# Side-chain changes at the interface between a minibinder and BioD

The target was the ATP-dependent dethiobiotin synthetase BioD from *Lysinibacillus sphaericus*, an enzyme of biotin biosynthesis.

Target sequence: MQHFWVVGTDTDVGKTFVTTLLMRNLQKQGVRVTPYKPVQTGEVYDGEQAYYFDTAMYEKYSLQLLDRENLNGYSFKEAASPHFAAQLEGQQIDTQQLLKQMQLLQQTWDVVICEGAGGLFVPLDACGETTLLDVIVESKLPVVVVTRTALGTINHTLLTLEALTTRKIEVLGLVFNGDMGSRMEQDNIQTILQYYTLPYMTIPKLEELSDINEYAITGTSLFERLIRRETSIN

The site consisted mostly of loops, with a hydrophobic centre and charged edges. A helical minibinder of 68 residues addressed it through its second and third helices.

Starting binder sequence: MDYAAMSTEEAYEELARLLEELEASDGSGSAAERKRLKREIHDVLSELYLREKDEEEDEFRAIFRIIT

The two are predicted to dock like this:
Amino acid sequence: MQHFWVVGTDTDVGKTFVTTLLMRNLQKQGVRVTPYKPVQTGEVYDGEQAYYFDTAMYEKYSLQLLDRENLNGYSFKEAASPHFAAQLEGQQIDTQQLLKQMQLLQQTWDVVICEGAGGLFVPLDACGETTLLDVIVESKLPVVVVTRTALGTINHTLLTLEALTTRKIEVLGLVFNGDMGSRMEQDNIQTILQYYTLPYMTIPKLEELSDINEYAITGTSLFERLIRRETSIN
Amino acid sequence: MDYAAMSTEEAYEELARLLEELEASDGSGSAAERKRLKREIHDVLSELYLREKDEEEDEFRAIFRIIT
Repeated sequence: MQHFWVVGTDTDVGKTFVTTLLMRNLQKQGVRVTPYKPVQTGEVYDGEQAYYFDTAMYEKYSLQLLDRENLNGYSFKEAASPHFAAQLEGQQIDTQQLLKQMQLLQQTWDVVICEGAGGLFVPLDACGETTLLDVIVESKLPVVVVTRTALGTINHTLLTLEALTTRKIEVLGLVFNGDMGSRMEQDNIQTILQYYTLPYMTIPKLEELSDINEYAITGTSLFERLIRRETSIN
Repeated sequence: MDYAAMSTEEAYEELARLLEELEASDGSGSAAERKRLKREIHDVLSELYLREKDEEEDEFRAIFRIIT
């Protein structure tokens, strides 16, 4: 069974939605799965208590009891880039601590799904010396890339894939999220796949978050790759 | 085991039995058997949590810490 990252071509491409959907569908196959959000930003208040959207989504839709205290490494109140949110609270993100936490989760869970923040070149310190991409490289885990299908996706997706492959990060496949089924979107998907022949899935634009409860992703080439247990990584 | 098919009472009985078996294996059980027990406890605990988390969350969390 492979632990992996879910990364995005940009902010707001649906990483948390896809992570939650992957978690739930793997859990339905009998896999013990925990998501992990190394850094989350933007505390939300519902009138009674404060929470974070990402970890709240994980707990809401999980079929398994999750370790609430180990769903994330850092939580910052300000909705900002990680380095700035940390600076506002007088903290530094210790990437070695993130990697240790991820390793401990891998000892307990069959699959850990590490969700990125923003895109790849996301600074984690004020000097810009360490980015999320550096943590991904050091983790030695493969990635799933979440992208859109709308105009502009070809450029953003190819740039993301180039950054990953230049650093010899294994890409397990692509998730095309929010597809409305237009001819243009179909062409965008096929154009990307001509540059990079990868396993993939396409998720249509779902109307409500509660659609996660019933949406199945089994049978896609990417999901079939994710549920393969072991055997042989050369 | 399919805990979703059990009644809530049967699931609590199974949880108790598994916890007793885990306790009895402390120091004498194989690592593989203890891992199997912890996985079974996690399964039944997850089912009970989905049914009753609003009422018993603190108790489920305490049990969860035993197996992690």

Target Leu65 lay at the centre, covered by the binder's Leu45, Tyr49 and Phe64, while the binder's His42 and Ser46 hydrogen-bonded to its backbone. Helix 2 formed salt bridges with target Arg32 and Asp110, and helix 3 with target Glu59 and Arg68.

All structures were predicted, and effects on binding were computed from their interfaces rather than measured. Below, residues belong to the binder unless marked as the target's. Edits were carried forward only where stated.

## 1. Phe60→Lys and Arg65→Lys

With Phe60→Lys and Arg65→Lys, both in helix 3, predicted binding was weaker than for the starting design. Position 60 only grazed target Leu65 with either side chain. Lys65 formed salt bridges with target Asp67 and Glu69, where arginine had lacked a stable partner. These apparently favorable contacts did not explain the decline.

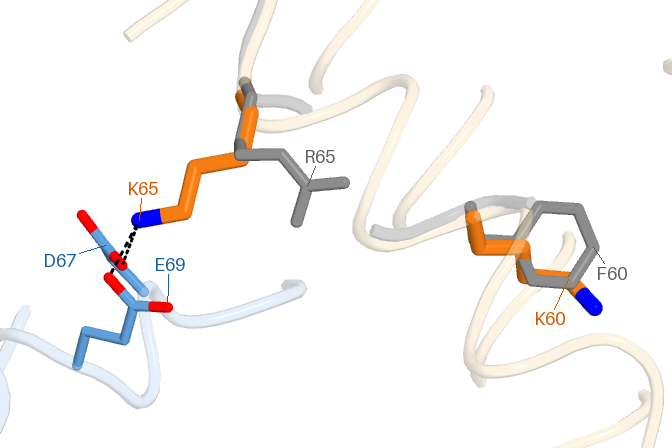
Arg65→Lys and Phe60→Lys with target Asp67 and Glu69, showing old side chains in gray, new ones in orange and target residues in blue. Dashes in these pictures mark polar contacts in a single prediction; the description keeps to bonds found in a majority of the models.

## 2. Asp26→Ser, Tyr49→His and Glu56→Phe

Predicted affinity decreased after Asp26→Ser, Tyr49→His and Glu56→Phe. Loop positions 26 and 56 made no lasting target contact. His49 still lay against target Leu65, but Arg61 lost its salt bridge to target Glu59 and its bond to the backbone of target Leu66. The smaller, more polar histidine may have covered the leucine less well.

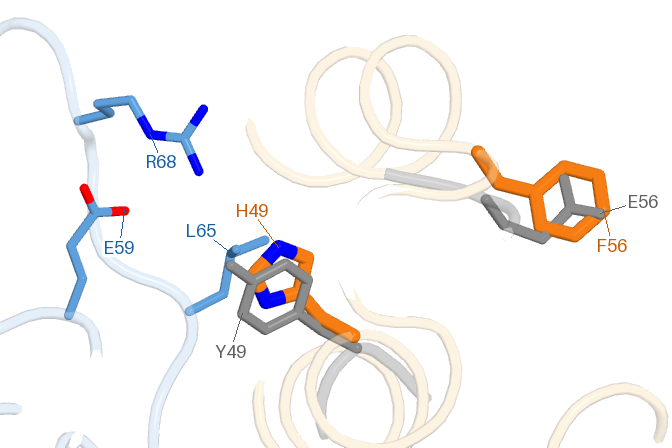
Tyr49→His and Glu56→Phe with target Glu59, Leu65 and Arg68.

## 3. Leu45→Trp, Ser46→His and Tyr49→Val

The helix 2 edits Leu45→Trp, Ser46→His and Tyr49→Val made predicted binding far weaker. All three original residues had engaged target Leu65, and the edited binder could not be placed reliably. Added bulk at 45 and 46, with the ring at 49 removed, plausibly spoiled the central fit.

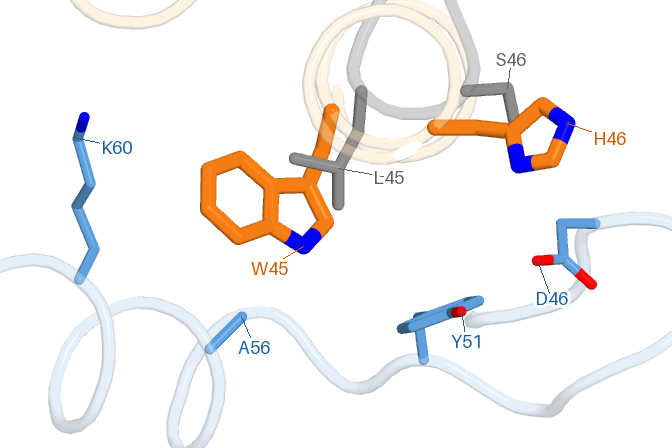
Ser46→His and Leu45→Trp, with the old binder overlaid on the new pose beside target Asp46, Tyr51, Ala56 and Lys60.

## 4. Glu57→Asp, Asp58→Glu, Phe64→Leu and Thr68→Ile

Together, Glu57→Asp, Asp58→Glu, Phe64→Leu and Thr68→Ile decreased predicted affinity. Asp57 kept the salt bridge to target Arg68, and position 58 remained unengaged. Leu64 lost the phenyl ring's contacts with target Leu66 and Trp109, although Ile68 reached target Thr108 and Trp109. Leu45 also left target Leu65, so looser central packing may have contributed.

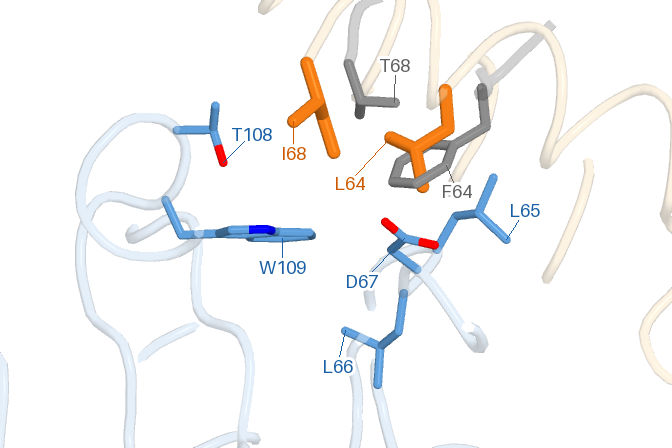
Phe64→Leu and Thr68→Ile with target Leu65, Leu66, Thr108 and Trp109.

## 5. Arg39→Asn, Glu57→Tyr and Arg61→Gln

Predicted binding was essentially unchanged by Arg39→Asn, Glu57→Tyr and Arg61→Gln. Their salt bridges to target Asp110, Arg68 and Glu59 disappeared. Instead, Asn39 hydrogen-bonded to target Arg32, Tyr57 to target Glu59 and Arg68, and Gln61 to the backbone of target Leu66 and Arg68. These bonds, with less repulsion near the target's arginines, may have offset the loss.

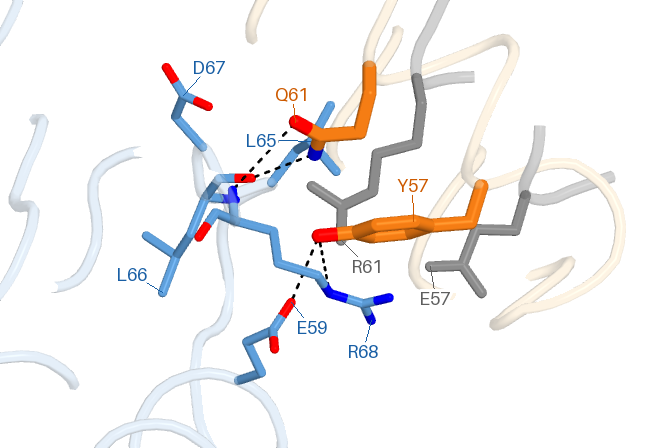
Arg61→Gln and Glu57→Tyr with target Glu59, Leu66 and Arg68.

## 6. Ser7→Thr, Gly29→Ala, Phe64→Leu and Arg65→Lys

The edits Ser7→Thr, Gly29→Ala, Phe64→Leu and Arg65→Lys left predicted affinity about level. Loop positions 7 and 29 had no persistent target partners. Leu64 retained target Leu65 and Asp67 but gave up target Leu66 and Trp109, while Lys65 paired with target Glu69, possibly in compensation.

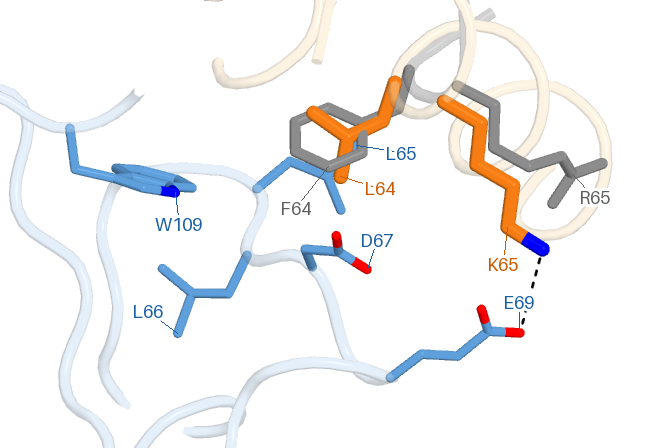
Phe64→Leu and Arg65→Lys with target Leu65, Asp67, Glu69 and Trp109.

## 7. Phe60→Lys and Arg61→Gln

Combining Phe60→Lys with Arg61→Gln made little difference to predicted binding. Position 60 stayed marginal. Gln61 gave up the salt bridge to target Glu59, but removed a positive charge beside target Arg68 and bonded to that residue's backbone. Gains and losses appeared to balance.

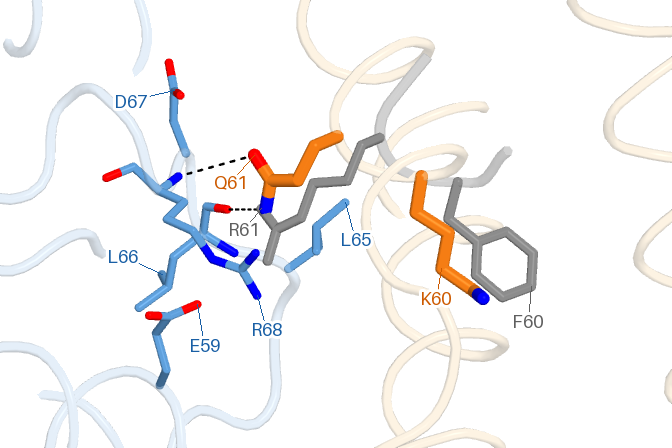
Arg61→Gln and Phe60→Lys with target Glu59, Leu65 and Arg68.

## 8. Arg39→Trp, Tyr49→His and Phe64→Leu

Weaker predicted binding followed Arg39→Trp, Tyr49→His and Phe64→Leu. Trp39 rested against target Arg32, Thr108 and Trp109, without the former backbone hydrogen bond or salt bridge. His49 stayed on target Leu65, and Leu64 no longer reached target Trp109. Lost polar contacts at 39 or the smaller ring at 49 could have been responsible.

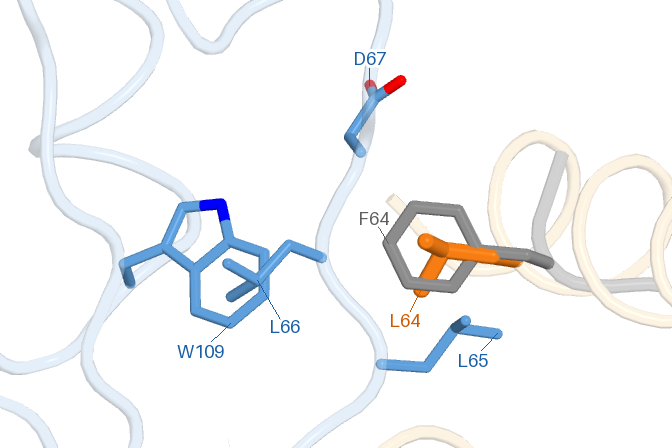
Phe64→Leu with target Leu65, Leu66, Asp67 and Trp109.

## 9. Arg39→Trp, Leu45→Ile and Glu57→Asp

Predicted affinity decreased with Arg39→Trp, Leu45→Ile and Glu57→Asp. The conservative replacements Ile45 and Asp57 kept their partners, target Leu65 and Arg68. Trp39 touched target Arg32 and Asp110 but bonded to neither, suggesting that a bulky ring suited this charged edge poorly.

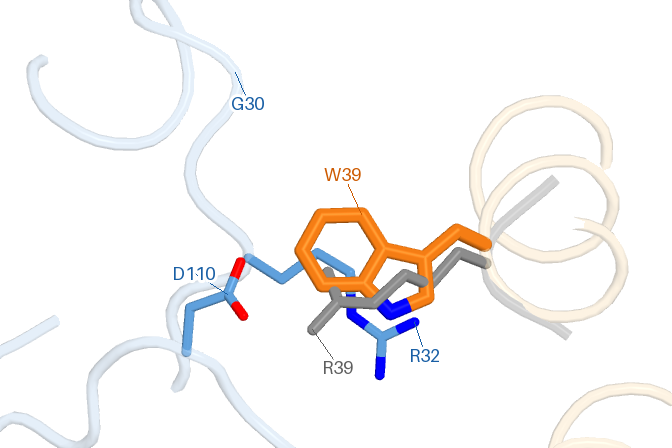
Arg39→Trp with target Gly30, Arg32 and Asp110.

## 10. Leu22→Phe, Arg39→His, Phe60→Met and Phe64→Leu

After Leu22→Phe, Arg39→His, Phe60→Met and Phe64→Leu, predicted binding was weaker. Phe22 in helix 1 did not engage the target, and Met60 hardly did. His39 hydrogen-bonded to target Arg32 and Ile233 but lacked the salt bridge to target Asp110. As in trial 4, Leu64 lost target Trp109 and Leu45 lost target Leu65, leaving several possible causes.

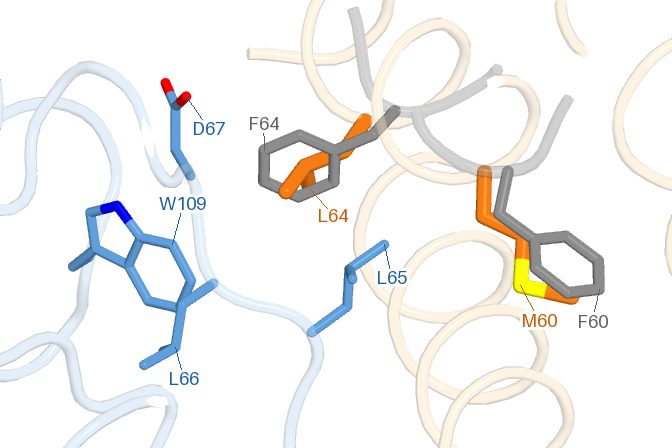
Phe64→Leu and Phe60→Met with target Leu65, Leu66, Asp67 and Trp109.

## 11. Ala11→Leu, Glu20→Arg, Arg61→Tyr and Thr68→Ile

Predicted affinity held roughly steady with Ala11→Leu, Glu20→Arg, Arg61→Tyr and Thr68→Ile. The two helix 1 positions lay outside the interface, and Ile68 merely brushed target Asp67. Tyr61 kept the bond to the backbone of target Leu66 and lay against target Leu65 and Arg68, perhaps making up for its lost salt bridge.

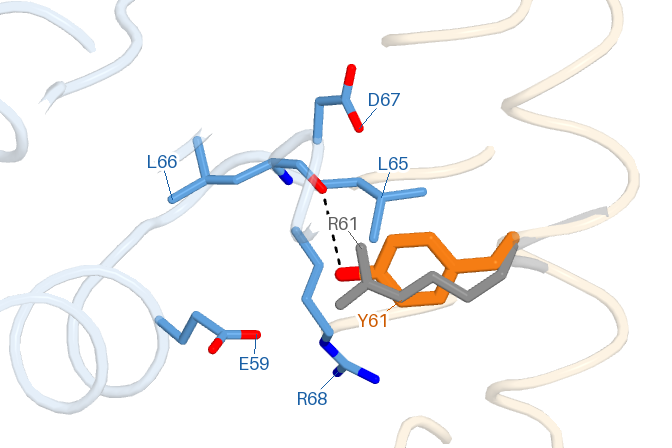
Arg61→Tyr with target Glu59, Leu65, Leu66 and Arg68.

## 12. Arg61→Gln and Thr68→Gln

The pair Arg61→Gln and Thr68→Gln gave stronger predicted binding, and both edits entered the running best. Neutral Gln61 bonded to the backbone of target Leu66 and Arg68, while Gln68 only skimmed target Thr108. Asp58 gained a salt bridge to target Arg68, and Phe60 settled onto target Leu65. Relief of arginine–arginine repulsion probably helped, although Gln61 had brought no net gain alongside other edits in trials 5 and 7.

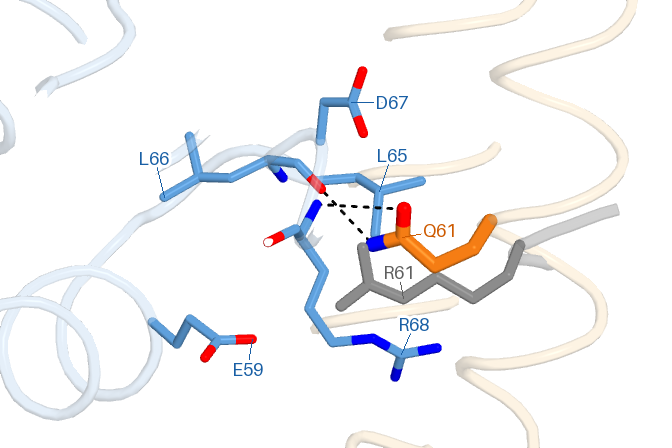
Arg61→Gln with target Glu59, Leu65, Leu66 and Arg68.

## 13. Ala11→Leu, Gln61→Tyr and Gln68→Ser

Against the new running best, Ala11→Leu, Gln61→Tyr and Gln68→Ser decreased predicted affinity. Neither Leu11 nor Ser68 held a target contact. Tyr61 bonded to the backbone of target Leu66 but not of target Arg68, and the new contacts of Asp58 and Phe60 disappeared. An amide seemed to fit this loop better than a ring.

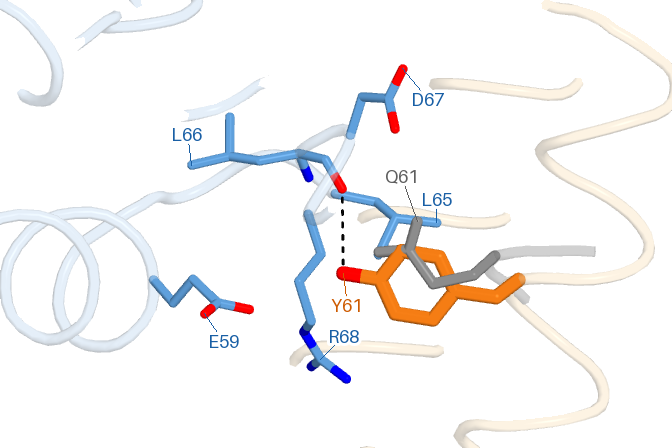
Gln61→Tyr with target Leu65, Leu66 and Arg68.

## 14. Arg39→Glu, Gln61→Asp, Phe64→Ile and Arg65→Asn

With Arg39→Glu, Gln61→Asp, Phe64→Ile and Arg65→Asn, predicted binding became far weaker. Glu39 placed a negative charge beside target Asp110, and the binder shifted. Asp61 now bonded to target Tyr61, Ile64 moved to target Phe53 and Leu209, and the salt bridges to target Asp67 and Arg68 were lost. The added negative charge may have clashed with the site's acidic residues.

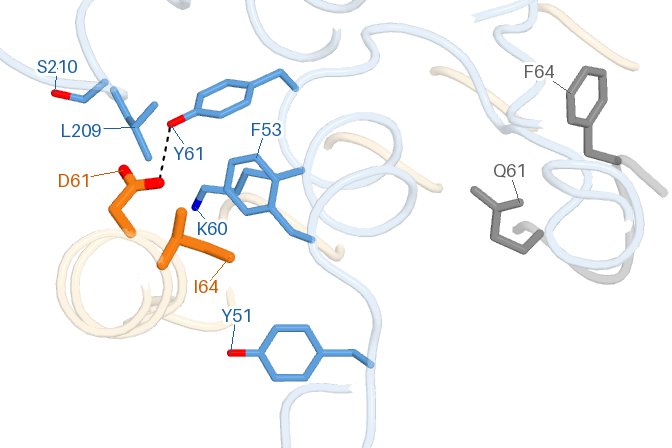
Phe64→Ile and Gln61→Asp, with the old binder overlaid on the new pose beside target Phe53, Tyr61 and Leu209.

## 15. Asp58→Glu, Gln61→Arg and Arg65→Lys

The combination of Asp58→Glu, Gln61→Arg and Arg65→Lys decreased predicted affinity. Arg61 recovered its salt bridge to target Glu59 but again brought positive charge near target Arg68. Glu58 did not pair with that arginine, and Lys65 lost the bridge to target Asp67. This was consistent with a preference for glutamine at 61, without isolating it.

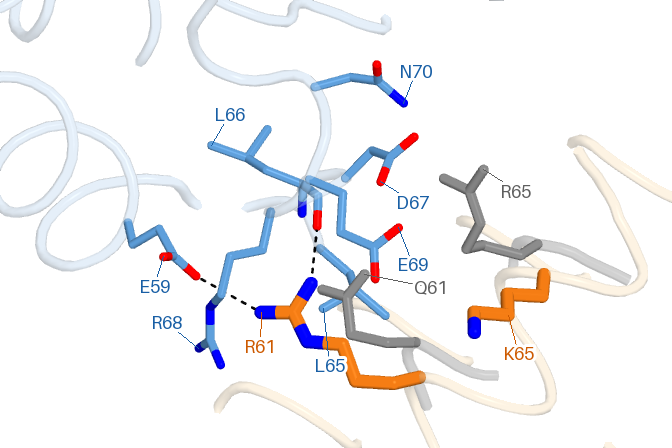
Gln61→Arg and Arg65→Lys with target Glu59, Asp67, Arg68 and Glu69.

## 16. Tyr49→Trp, Lys53→Arg and Phe64→Leu

With Tyr49→Trp, Lys53→Arg and Phe64→Leu, predicted affinity increased, and all three were carried forward. Trp49 gave up tyrosine's bond to the backbone of target Glu59 but spread across target Ser62, Gln64 and Leu65. In the following loop, Arg53 bonded to the backbone of target Glu59 and Ser62, where lysine had made only slight contact. The broader ring and the guanidinium's several donors probably outweighed Leu64's loss of target Trp109.

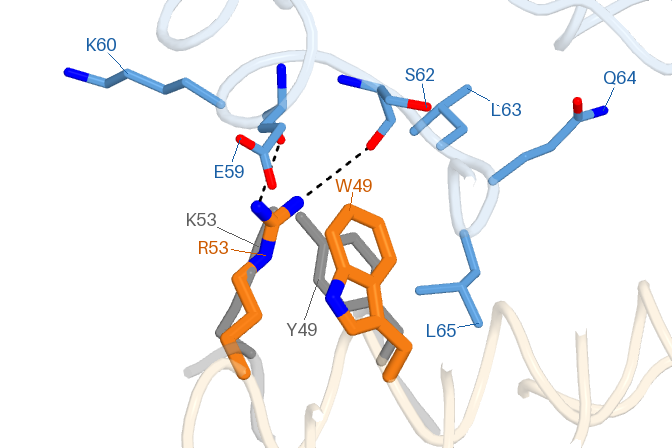
Tyr49→Trp and Lys53→Arg with target Glu59, Ser62, Gln64 and Leu65.

## 17. His42→Phe, Ser46→Asn and Gln61→Tyr

Introducing His42→Phe, Ser46→Asn and Gln61→Tyr made predicted binding much weaker. Phe42 preserved histidine's packing but could not hydrogen-bond to target Arg32 or the backbone of target Leu65. Asn46 still bonded to the target backbone, whereas Tyr61 lost glutamine's backbone bonds. Trp49, Leu50 and Arg53 also shed contacts, suggesting that the larger side chains disturbed a close polar fit.

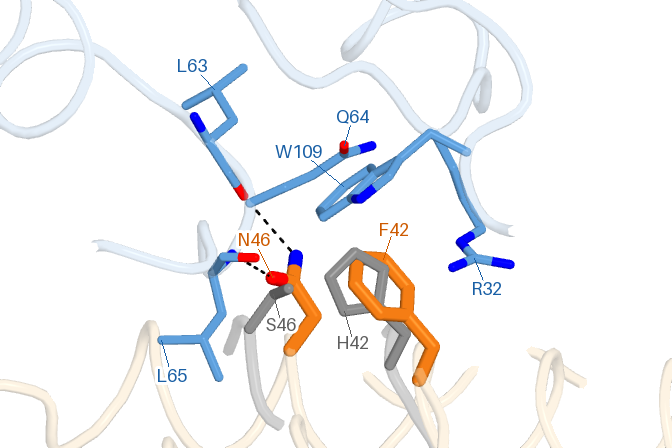
His42→Phe and Ser46→Asn with target Arg32, Gln64, Leu65 and Trp109.

## 18. Glu23→Lys, Glu57→Leu, Phe60→Lys and Arg65→Lys

After Glu23→Lys, Glu57→Leu, Phe60→Lys and Arg65→Lys, predicted affinity increased slightly, and this design became the running best. Leu57 stayed against target Arg68, losing the salt bridge but also the like-charge approach to target Glu59. Lys65 bridged target Asp67 and Glu69, Lys60 only grazed target Leu65, and Lys23 had no target partner. The edits at 60 and 65 had weakened predicted binding in trial 1, so their effect apparently depended on the surrounding sequence.

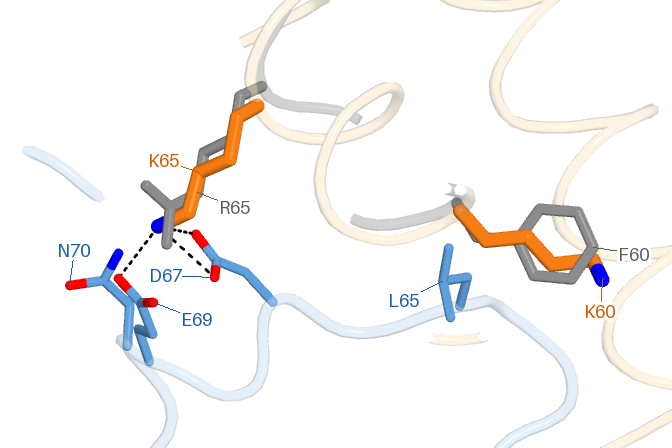
Arg65→Lys and Phe60→Lys with target Leu65, Asp67 and Glu69.

## 19. His42→Asp and Leu57→Met

The edits His42→Asp and Leu57→Met sharply decreased predicted affinity, and no reliable binding arrangement emerged. His42 had lain against target Gln64 and Trp109 while bonding to the backbone of target Leu65, a role poorly suited to a short, charged aspartate. That seemed a likelier cause than the milder exchange at 57, though the two were not separated.

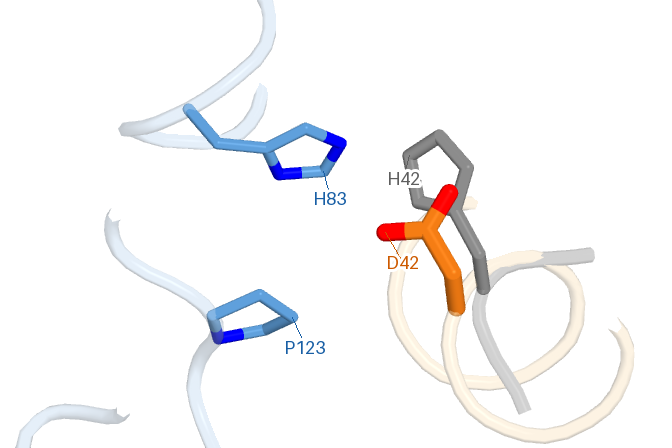
His42→Asp, with the old binder overlaid on the new pose beside target His83 and Pro123.

## The resulting design and what the predictions favored

The best design overall came from trial 18 and built on trials 12 and 16. Its predicted binding was far stronger than that of the starting design, and its interface was modelled with confidence.

Final binder sequence: MDYAAMSTEEAYEELARLLEELKASDGSGSAAERKRLKREIHDVLSELWLRERDEELDEKQAILKIIQ

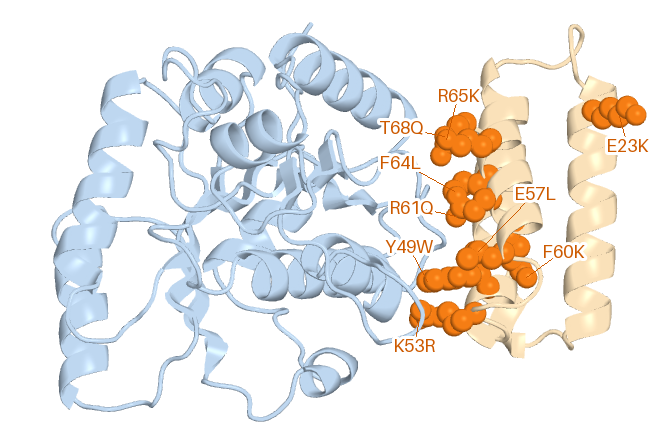
The final complex, with the target in pale blue, the binder in pale orange and side chains that differ from the start as orange spheres.

Since edits always came in groups, the preferences at single positions remained inferences. The predictions favored hydrophobic cover over target Leu65, from Leu45, a broad ring such as Trp49, and leucine or phenylalanine at 64, with Leu50 against target Leu63. They also favored side chains able to hydrogen-bond to the target's exposed backbone: His42, a small Ser46, Arg53 and a neutral Gln61. At the edges, complementary charges paired Arg39 with target Asp110, Asp43 with target Arg32, and Lys65 with target Asp67 and Glu69, while position 57 did not need a charge.

The predictions argued against aromatic rings at 39, smaller side chains at 49, added bulk at 45 and 46, acidic residues at 39 and 61, and phenylalanine or aspartate in place of His42.